Mutations in an antibody Fv modelled against a Panacea domain protein

The target was the antitoxin SocA-like Panacea domain-containing protein from Bradyrhizobium.

Target sequence: MVFVIEAKMNIQDACDYIIVRLTEDGGFLNVLKLHKLLYYCQAWSLAFGRGPLFPQNSFQAWVHGPLSRAVYDRFVQTKAMYSSVGLPDVRQGFDPMGLTEADRAFINSVLEVYAPLSGDQLEEMTHREEPWIEARAGVSASSATWVSSLKQRSIA

Starting Fv, numbered sequentially along each chain: VH: QVQLQQPGAELVRPGASVKLSCKASGYLGTLDRFNWFKQRPDQGLEWIGRISVFFGSPHYNQKFKDKAILTVDRSSSTAYMQLSSLTSEDSAVYYCTRQTYNREIQFQLMYWGQGTSVTVSS VL: DVVMTQTPLSLPVSLGDQASISCRSSQTLVDNFGNTQLHWYLQKPGQSPKLLIYKVSNRASGVPDRFSGSGSGTDFTLKISRVEAEDLGVYFCSQSVQIPITFGGGTKLEIK

The predicted pose of the binder on its target:
């Protein structure tokens, strides 16, 4: 029997790493896109059988697709959903060397696929995928009412 | 503050390559970047490219993408620029800069080396 | 590429005079955060450039208050209220809103 080593990461470290990485590549990033990129990091960790990448965090099924409550709370006082995110928003003292090479490689692989897409494109993709659809069952797709906790399942 | 040390001069033959160094006198921050600039006496400053200390991924001015190769050695706090296939058009002063983010003023400050004078002569 | 056009190319002054240097960009220099990424440098003979003004109007550390920057859109100005001997050299404007980073052609501030 082979044990799968679960990947574990602080979502705020992944958040800051994504901000720093996309800033260096010249990529556009807003709050909506940040949430979607974090969601796909979690979704792919589950798809590879590694368990949830952010085990202390769940994503909620909002009208705007999956969002992290922890990341929402971090930005809600200073940013709207379409507000730009950049180096001024990185936590003081964040050091990307605090993440392992394996964790950085994993995030980089997700960014290679999804970072070229806009936040709106990523939102639309999540609206077509089972985790969001199931969480919204019985709620109008256009309703602003969010639904707690997406089911953690593979999107592949 | 961090000082940057560049060799004062390099004399090279046409068609050769040269590797210019830029040594920082302190610790490199992981978010620091090095930029390289070319200045000829009858022309202004041209940006050649930059390289991130942590990511090691260079970004080039398209004009120089086939001329320059940027690298950084974090262990020695030294950035390098290799110029290839040298011609008289490459004779210039080459500056390196270290770029650091200052959170208080929300601006990336740029610190300049003294420059290396490259002369391409047969 | 963003083209930066400086005028004049040469600015002869007497010590104590006011000096004014113009810089125009071929497009807006406002970034996604609302900052205008227009900067001024002074290069004295035999020296590397030194940052003078960042983001249009902010003086770098140690820069005397006789230096001021202003402007918006694509038109920017550097003013020196009372020129001193230490102010002589070549002034460059620069943009960092996008790569390649580009500079104006320079303005030589010199004694009449």
């Amino acid at each position: 029997m082979v044990f799968v080593i679960e990947a574990k990461m602080n979502i705020q470290d992944a958040c800051d790493y994504i901000i720093v990485r996309l800033t260096e590549d010249g990529g556009f990033l807003n709050v909506l896109k940040l949430h979607k990129l974090l969601y796909y990091c979690q979704a792919w960790s589950l798809a590879f059988g590694r368990g949830p990448l952010f085990p202390q965090n769940s994503f909620q099924a909002w009208v705007h697709g999956p969002l992290s409550r922890a990341v929402y709370d971090r930005f809600v006082q200073t940013k709207a959903m379409y507000s730009s995110v950049g180096l001024p928003d990185v936590r003081q003292g964040f050091d990307p060397m605090g993440l392992t090479e394996a964790d950085r490689a994993f995030i980089n692989s997700v960014l290679e696929v999804y970072a070229p897409l806009s936040g709106d494109q990523l939102e639309e993709m999540t609206h077509r995928e089972e985790p969001w659809i199931e969480a919204r069952a019985g709620v109008s797709a256009s309703s602003a009412t969010w639904v707690s906790s997406l089911k953690q399942r593979s999107i592949a | 503050q961090v000082q940057l040390q560049q060799p004062g001069a390099e004399l090279v033959r046409p068609g050769a390559s040269v590797k210019l160094s830029c040594k920082a006198s302190g610790y490199l921050g992981t978010l620091d970047r090095f930029n390289w600039f070319k200045q000829r006496p009858d022309q202004g400053l041209e940006w050649i490219g930059r390289i991130s200390v942590f990511f090691g991924s260079p970004h080039y001015n398209q004009k120089f993408k086939d001329k320059a190769i940027l690298t950084v050695d974090r262990s020695s706090s030294t950035a390098y620029m290799q110029l290839s296939s040298l011609t008289s058009e490459d004779s210039a002063v080459y500056y390196c800069t270290r770029q650091t983010y200052n959170r208080e003023i929300q601006f990336q400050l740029m610190y300049w080396g003294q420059g290396t004078s490259v002369t391409v002569s047969s | 590429d963003v083209v930066m056009t400086q005028t004049p190319l040469s600015l002869p002054v007497s010590l104590g005079d006011q000096a004014s240097i113009s810089c125009r960009s071929s497009q807006t220099l406002v970034d996604n955060f609302g900052n205008t990424q227009l900067h001024w440098y002074l290069q004295k003979p035999g020296q590397s450039p030194k940052l003078l003004i960042y983001k249009v109007s902010n003086r770098a550390s140690g820069v005397p208050d006789r230096f001021s920057g202003s402007g918006s859109g694509t038109d920017f100005t550097l003013k020196i209220s009372r020129v001193e001997a230490e102010d002589l050299g070549v002034y460059f404007c620069s943009q960092s809103v996008q790569i390649p980073i580009t500079f104006g052609g320079g303005t030589k501030l010199e004694i009449k």

All the structures here were predicted, and the binding outcomes came from scoring their interfaces, with nothing measured.

Trial 1. Heavy-chain Pro58Thr, in CDR-H2, gave a better predicted binder. Neither residue made lasting contact with the target, but the neighboring heavy-chain Ser57 gained a hydrogen bond to target Asp25. Proline restricts the backbone, so removing it may have let the loop settle more comfortably. This design became the parent sequence.

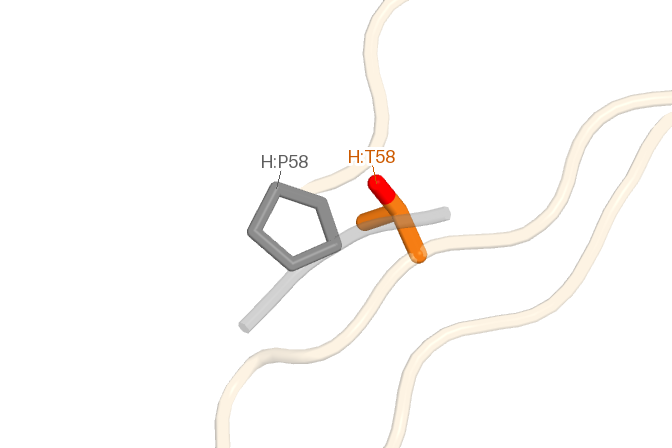
Heavy-chain Pro58Thr, with the old side chain gray and the new one orange; target residues, blue in these close-ups, are too distant to appear. Throughout, dashed lines are the polar contacts of just the one model drawn; some don't hold up in repeat predictions, and the text doesn't count them.

Trial 2. Heavy-chain Phe54Trp, Ser57Asn and Gln106Gly together were predicted to weaken binding. Phe54 had rested against target Pro96, Met97 and Arg104, whereas tryptophan kept only Met97. Gly106 gave up the contact with target Pro88. Asn57 added a hydrogen bond to target Arg21 and heavy-chain Phe107 reached target Leu87, but these gains apparently fell short of the losses.

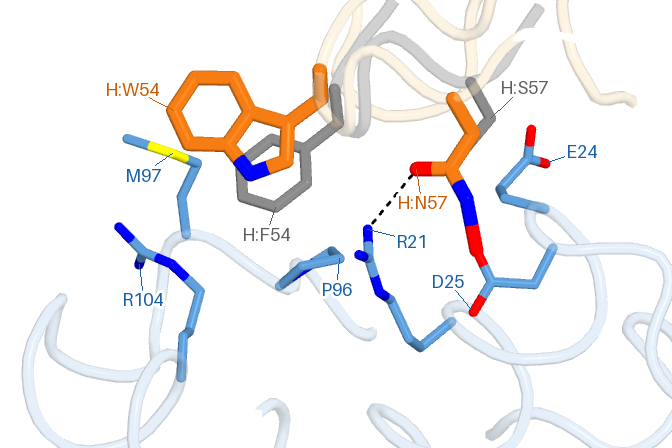
Heavy-chain Ser57Asn and Phe54Trp with target Arg21, Glu24, Asp25, Pro96, Met97 and Arg104.

Trial 3. Heavy-chain Phe55Met, Ser57Asp and Tyr101Phe made a far poorer predicted binder. No reliable placement on the target emerged, leaving only the old contacts to reason from. Phe55 had lain against target Tyr17, Val20, Arg21 and Glu24, and Tyr101 against target Leu87. Losing the ring at 55 or putting an acid near target Asp25 could each have hurt, but the effects were inseparable.

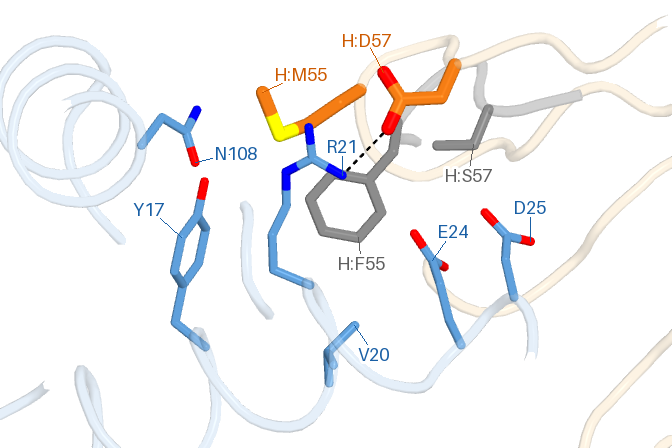
Heavy-chain Phe55Met and Ser57Asp with target Tyr17, Val20, Arg21, Glu24, Asp25 and Asn108.

Trial 4. Heavy-chain Ser57Arg was computed to be unfavorable. The arginine formed a salt bridge with target Glu24 and a hydrogen bond to the backbone of target Arg21, but also came close to that residue's positive charge. Meanwhile, heavy-chain Arg33 lost its own salt bridge to Glu24, and heavy-chain Ser52 lost touch with it. The new charge seemed to displace an existing pairing while adding repulsion.

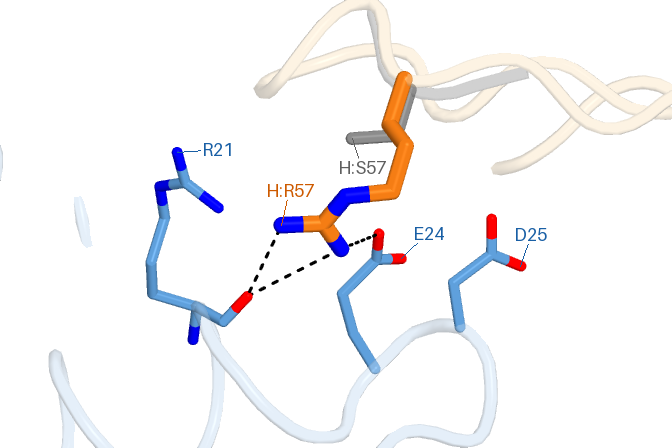
Heavy-chain Ser57Arg with target Arg21, Glu24 and Asp25.

Trial 5. Light-chain Gln37Leu, in CDR-L1, left predicted binding about the same. Neither side chain engaged the target consistently. Heavy-chain Leu31 and Tyr101 picked up contacts with target Pro96 and Pro88, respectively, while heavy-chain Ser57 lost its bond to target Asp25. The mutation was not kept.

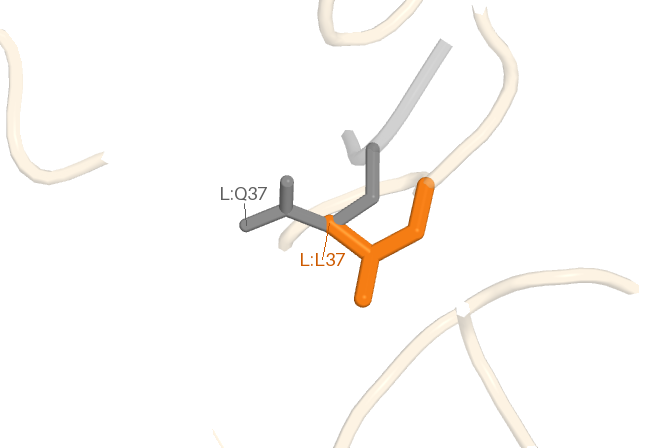
Light-chain Gln37Leu, with no target residue near enough to draw.

Trial 6. Heavy-chain Phe54Trp, this time alone, was inferior by the score. Again the tryptophan held only target Met97, losing Pro96 and Arg104. Heavy-chain Arg33 also lost its salt bridge as the hydrogen bonds around target Glu24 rearranged. The larger ring probably fitted this spot badly, which could account for some of the decline in trial 2.

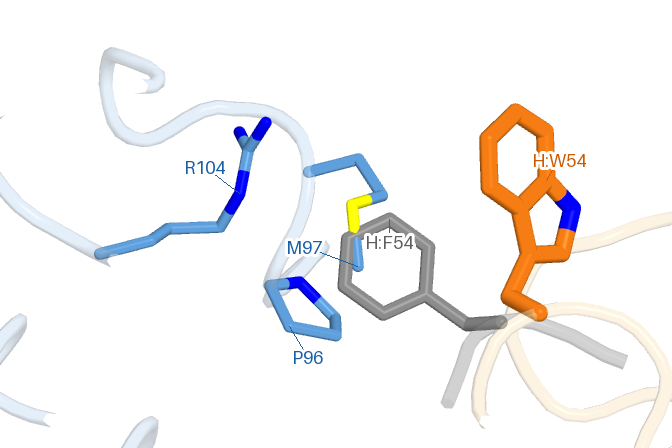
Heavy-chain Phe54Trp with target Pro96, Met97 and Arg104.

Trial 7. For heavy-chain Ser52His, Phe54Tyr and Phe55Met, the predicted effect was strongly negative. The model could not position the antibody with confidence. Ser52 had touched target Glu24, and the two phenylalanines had covered adjoining patches around target Val20 and Pro96. Phe55Met was shared with trial 3, which made it a suspect without isolating it.

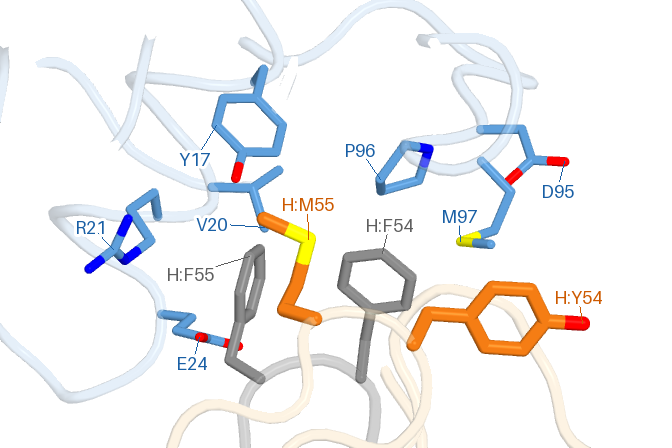
Heavy-chain Phe55Met and Phe54Tyr with target Tyr17, Val20, Arg21, Glu24, Asp95, Pro96 and Met97.

Trial 8. Heavy-chain Ser57Thr was neutral by the score. Threonine retained a hydroxyl and the hydrogen bond to target Asp25, so its extra methyl group appeared to be tolerated. Heavy-chain Arg103 lost a hydrogen bond to the backbone of target Pro88 at no evident cost. The parent sequence stayed as it was.

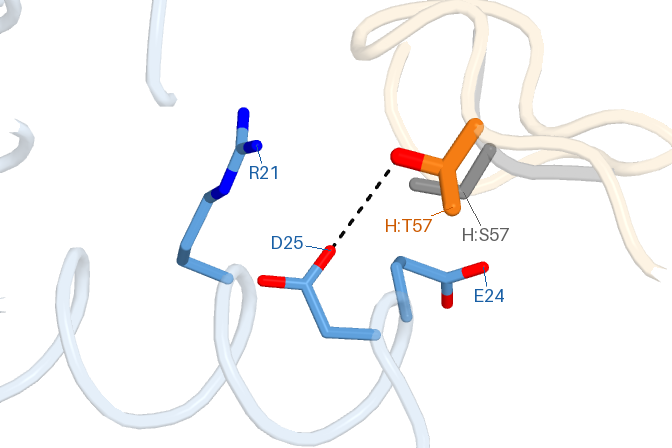
Heavy-chain Ser57Thr with target Arg21, Glu24 and Asp25.

Trial 9. Heavy-chain Ser52His and Arg103Tyr, with light-chain Phe33Met, produced a comparable predicted binder. His52 still touched target Glu24. Tyr103 stayed against target Gln92 but lacked arginine's hydrogen bonds to the backbone of target Pro88 and Val90. Met33 kept target Ser84 and Val85 and traded Gly86 for Pro88. These positions seemed to allow some variation, though gains could have masked losses. None of the mutations was adopted.

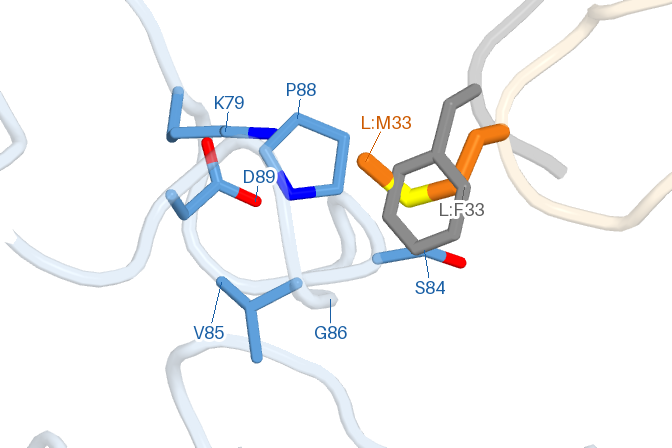
Light-chain Phe33Met with target Lys79, Ser84, Val85, Gly86, Pro88 and Asp89.

Trial 10. Heavy-chain Ser57Arg and Arg103Ile, with light-chain Phe33Asn, were predicted to weaken binding greatly. Arg57 paired with target Glu24 and Asp25, but again sat near target Arg21 while heavy-chain Arg33 lost its salt bridge. Ile103 kept only target Gln92. Asn33 exchanged packing across target Ser84, Val85 and Gly86 for a hydrogen bond to Ser84. Since trial 9 had tolerated losing the backbone bonds at 103, the lost light-chain packing was a plausible added cost, though isoleucine may also have contributed.

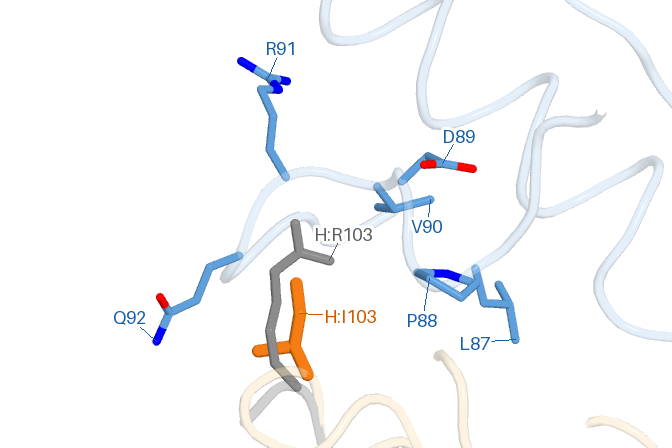
Heavy-chain Arg103Ile with target Leu87, Pro88, Asp89, Val90, Arg91 and Gln92.

Trial 11. The combination of heavy-chain Thr30Ser, Ser57Thr and Thr100Val was computed to be favorable. Ser30, in CDR-H1, preserved the hydrogen bond to target Asp95 and the contact with Pro96. Thr57 now only grazed target Arg21, Glu24 and Asp25, and position 100 stayed off the interface. The contacts did not explain the gain, although the neutral result for Ser57Thr alone hinted at the other two mutations. All three entered the parent sequence.

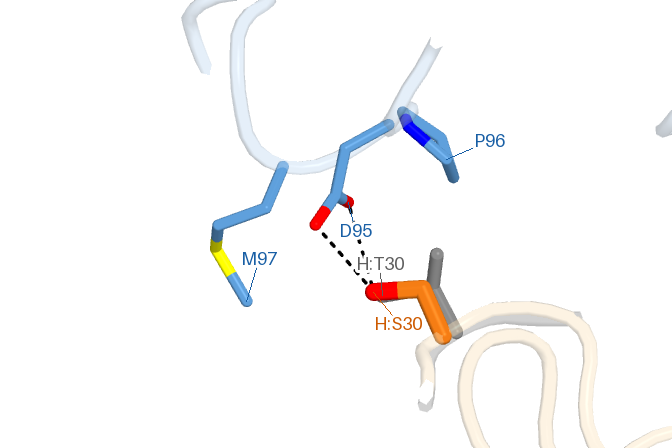
Heavy-chain Thr30Ser with target Asp95, Pro96 and Met97.

Trial 12. With heavy-chain Ile105Thr, the predicted effect was negligible. This CDR-H3 position had no regular partner on the target before or after, which may be why a more polar side chain mattered so little. The parent sequence was retained.

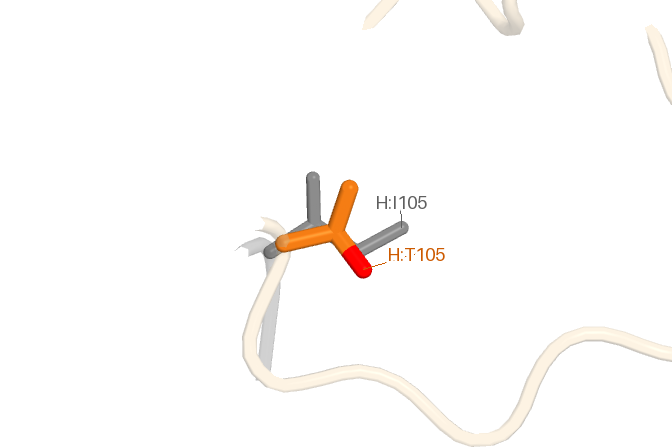
Heavy-chain Ile105Thr, with no target residue within drawing range.

Trial 13. Heavy-chain Asn102Asp and Ile105Thr, with light-chain Asn58Asp in CDR-L2, were predicted to strengthen binding. None of these positions held a persistent target contact, so no direct interaction explained the result. The two new negative charges might have altered loop shape or longer-range electrostatics, but neither was tested alone. All three mutations were carried forward.

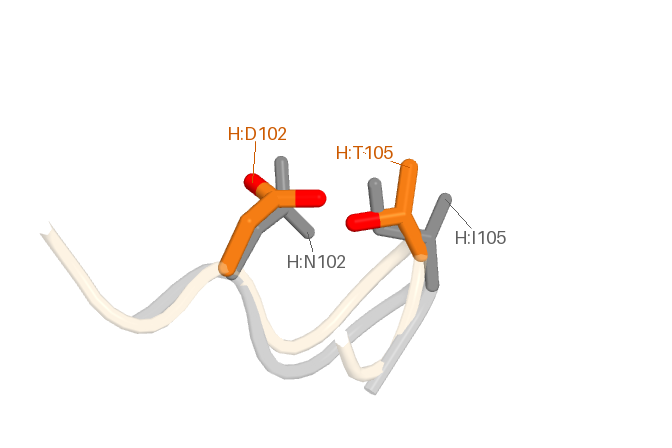
Heavy-chain Asn102Asp and Ile105Thr, with no target residue close enough to show.

Trial 14. Heavy-chain Ser30Asp, Ser52Ala and Tyr101Leu were far inferior by the score. No dependable binding arrangement was found. Aspartate at 30 would put a negative charge where a hydroxyl had been beside target Asp95, making repulsion a possible cause. The set also trimmed the side chain touching target Glu24 and removed the ring lying against target Leu87 and Pro88, so the blame remained uncertain.

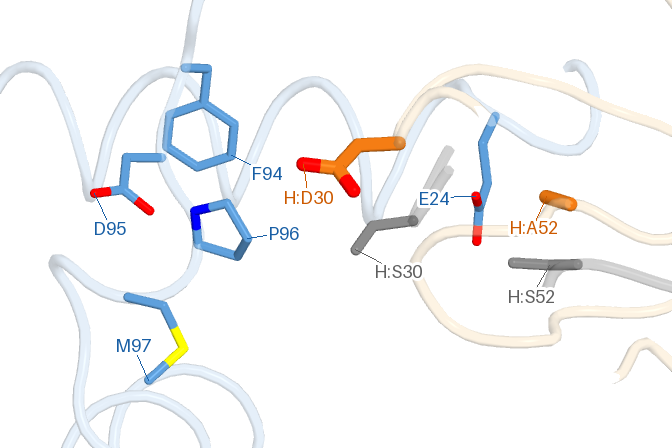
Heavy-chain Ser30Asp and Ser52Ala with target Glu24, Phe94, Asp95, Pro96 and Met97.

Trial 15. Heavy-chain Ser30Thr and Val100Thr, with light-chain Ser96Thr in CDR-L3, yielded a poorer predicted binder. Thr30 kept the contacts with target Asp95 and Pro96, and the other two positions stayed clear of the target, but heavy-chain Phe55 lost its contact with Pro96. Two of these mutations reversed changes from trial 11, which fitted a benefit from Ser30, Val100 or both, though the light-chain mutation clouded the comparison.

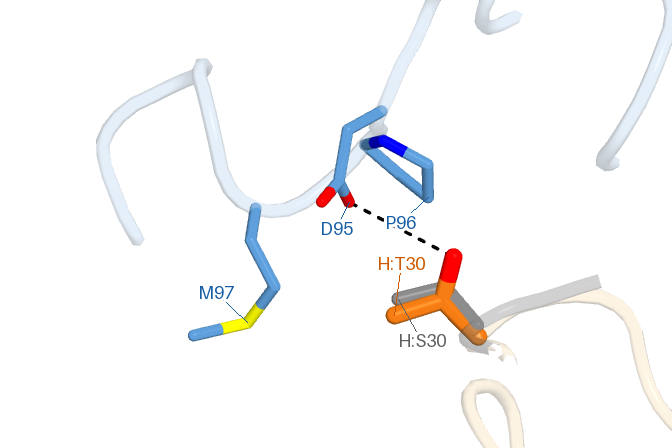
Heavy-chain Ser30Thr with target Asp95, Pro96 and Met97.

Trial 16. Heavy-chain Phe55Ser was computed to be highly unfavorable. The ring had spanned target Tyr17, Val20, Arg21, Glu24 and Pro96, whereas serine offered just a hydrogen bond to Glu24. Heavy-chain Arg33 lost its salt bridge too, and a new one between heavy-chain Arg50 and target Asp25 did not make up the difference. This single mutation suggested that Phe55 anchored the interface, consistent with both trials containing Phe55Met.

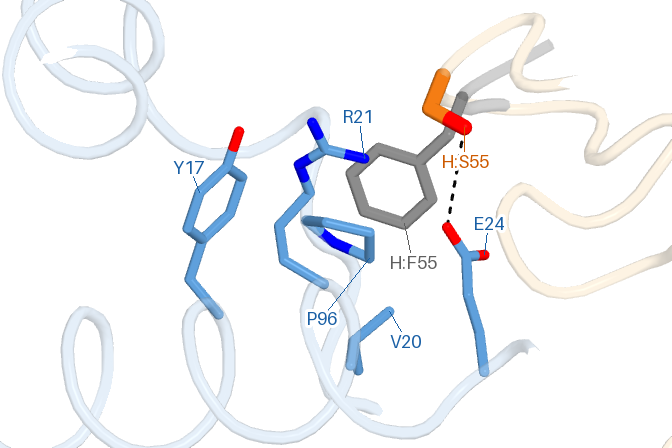
Heavy-chain Phe55Ser with target Tyr17, Val20, Arg21, Glu24 and Pro96.

The best design was the one from trial 13, a far better predicted binder than the start, with a confidently modelled interface. It carried heavy-chain Thr30Ser, Ser57Thr, Pro58Thr, Thr100Val, Asn102Asp and Ile105Thr, plus light-chain Asn58Asp.

Its sequence was: VH: QVQLQQPGAELVRPGASVKLSCKASGYLGSLDRFNWFKQRPDQGLEWIGRISVFFGTTHYNQKFKDKAILTVDRSSSTAYMQLSSLTSEDSAVYYCTRQVYDRETQFQLMYWGQGTSVTVSS VL: DVVMTQTPLSLPVSLGDQASISCRSSQTLVDNFGNTQLHWYLQKPGQSPKLLIYKVSDRASGVPDRFSGSGSGTDFTLKISRVEAEDLGVYFCSQSVQIPITFGGGTKLEIK

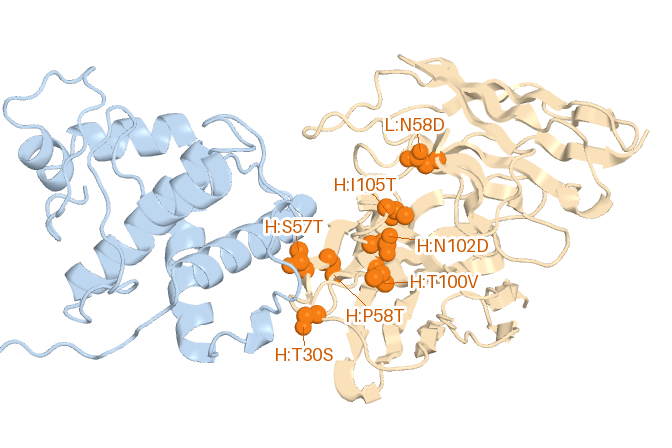
The final complex, with the target pale blue, the antibody pale orange and side chains that differ from the start as orange spheres.

What the predictions favored most clearly was a pair of heavy-chain phenylalanines: Phe55 against the target helix bearing Tyr17, Val20, Arg21 and Glu24, and Phe54 against target Pro96, Met97 and Arg104. Around them, the best design had heavy-chain Leu31 on target Val20 and Pro96, heavy-chain Arg33 paired with target Glu24, and a small hydroxyl side chain at heavy-chain 30 for target Asp95. Heavy-chain Tyr101 and Arg103, with light-chain Phe33, covered the target stretch from Ser84 to Gln92. There, tyrosine at 103 and methionine at 33 were tolerated in combination, suggesting that packing mattered more than particular hydrogen bonds.

The predictions argued against tryptophan at heavy-chain 54, serine at 55 and arginine at 57, where serine or threonine sufficed. Less certainly, they disfavored methionine at heavy-chain 55, an acid at heavy-chain 30 and a small polar residue at light-chain 33. The predicted gains came from keeping the main contacts intact while making conservative changes at their edges and adjusting loop residues that did not touch the target.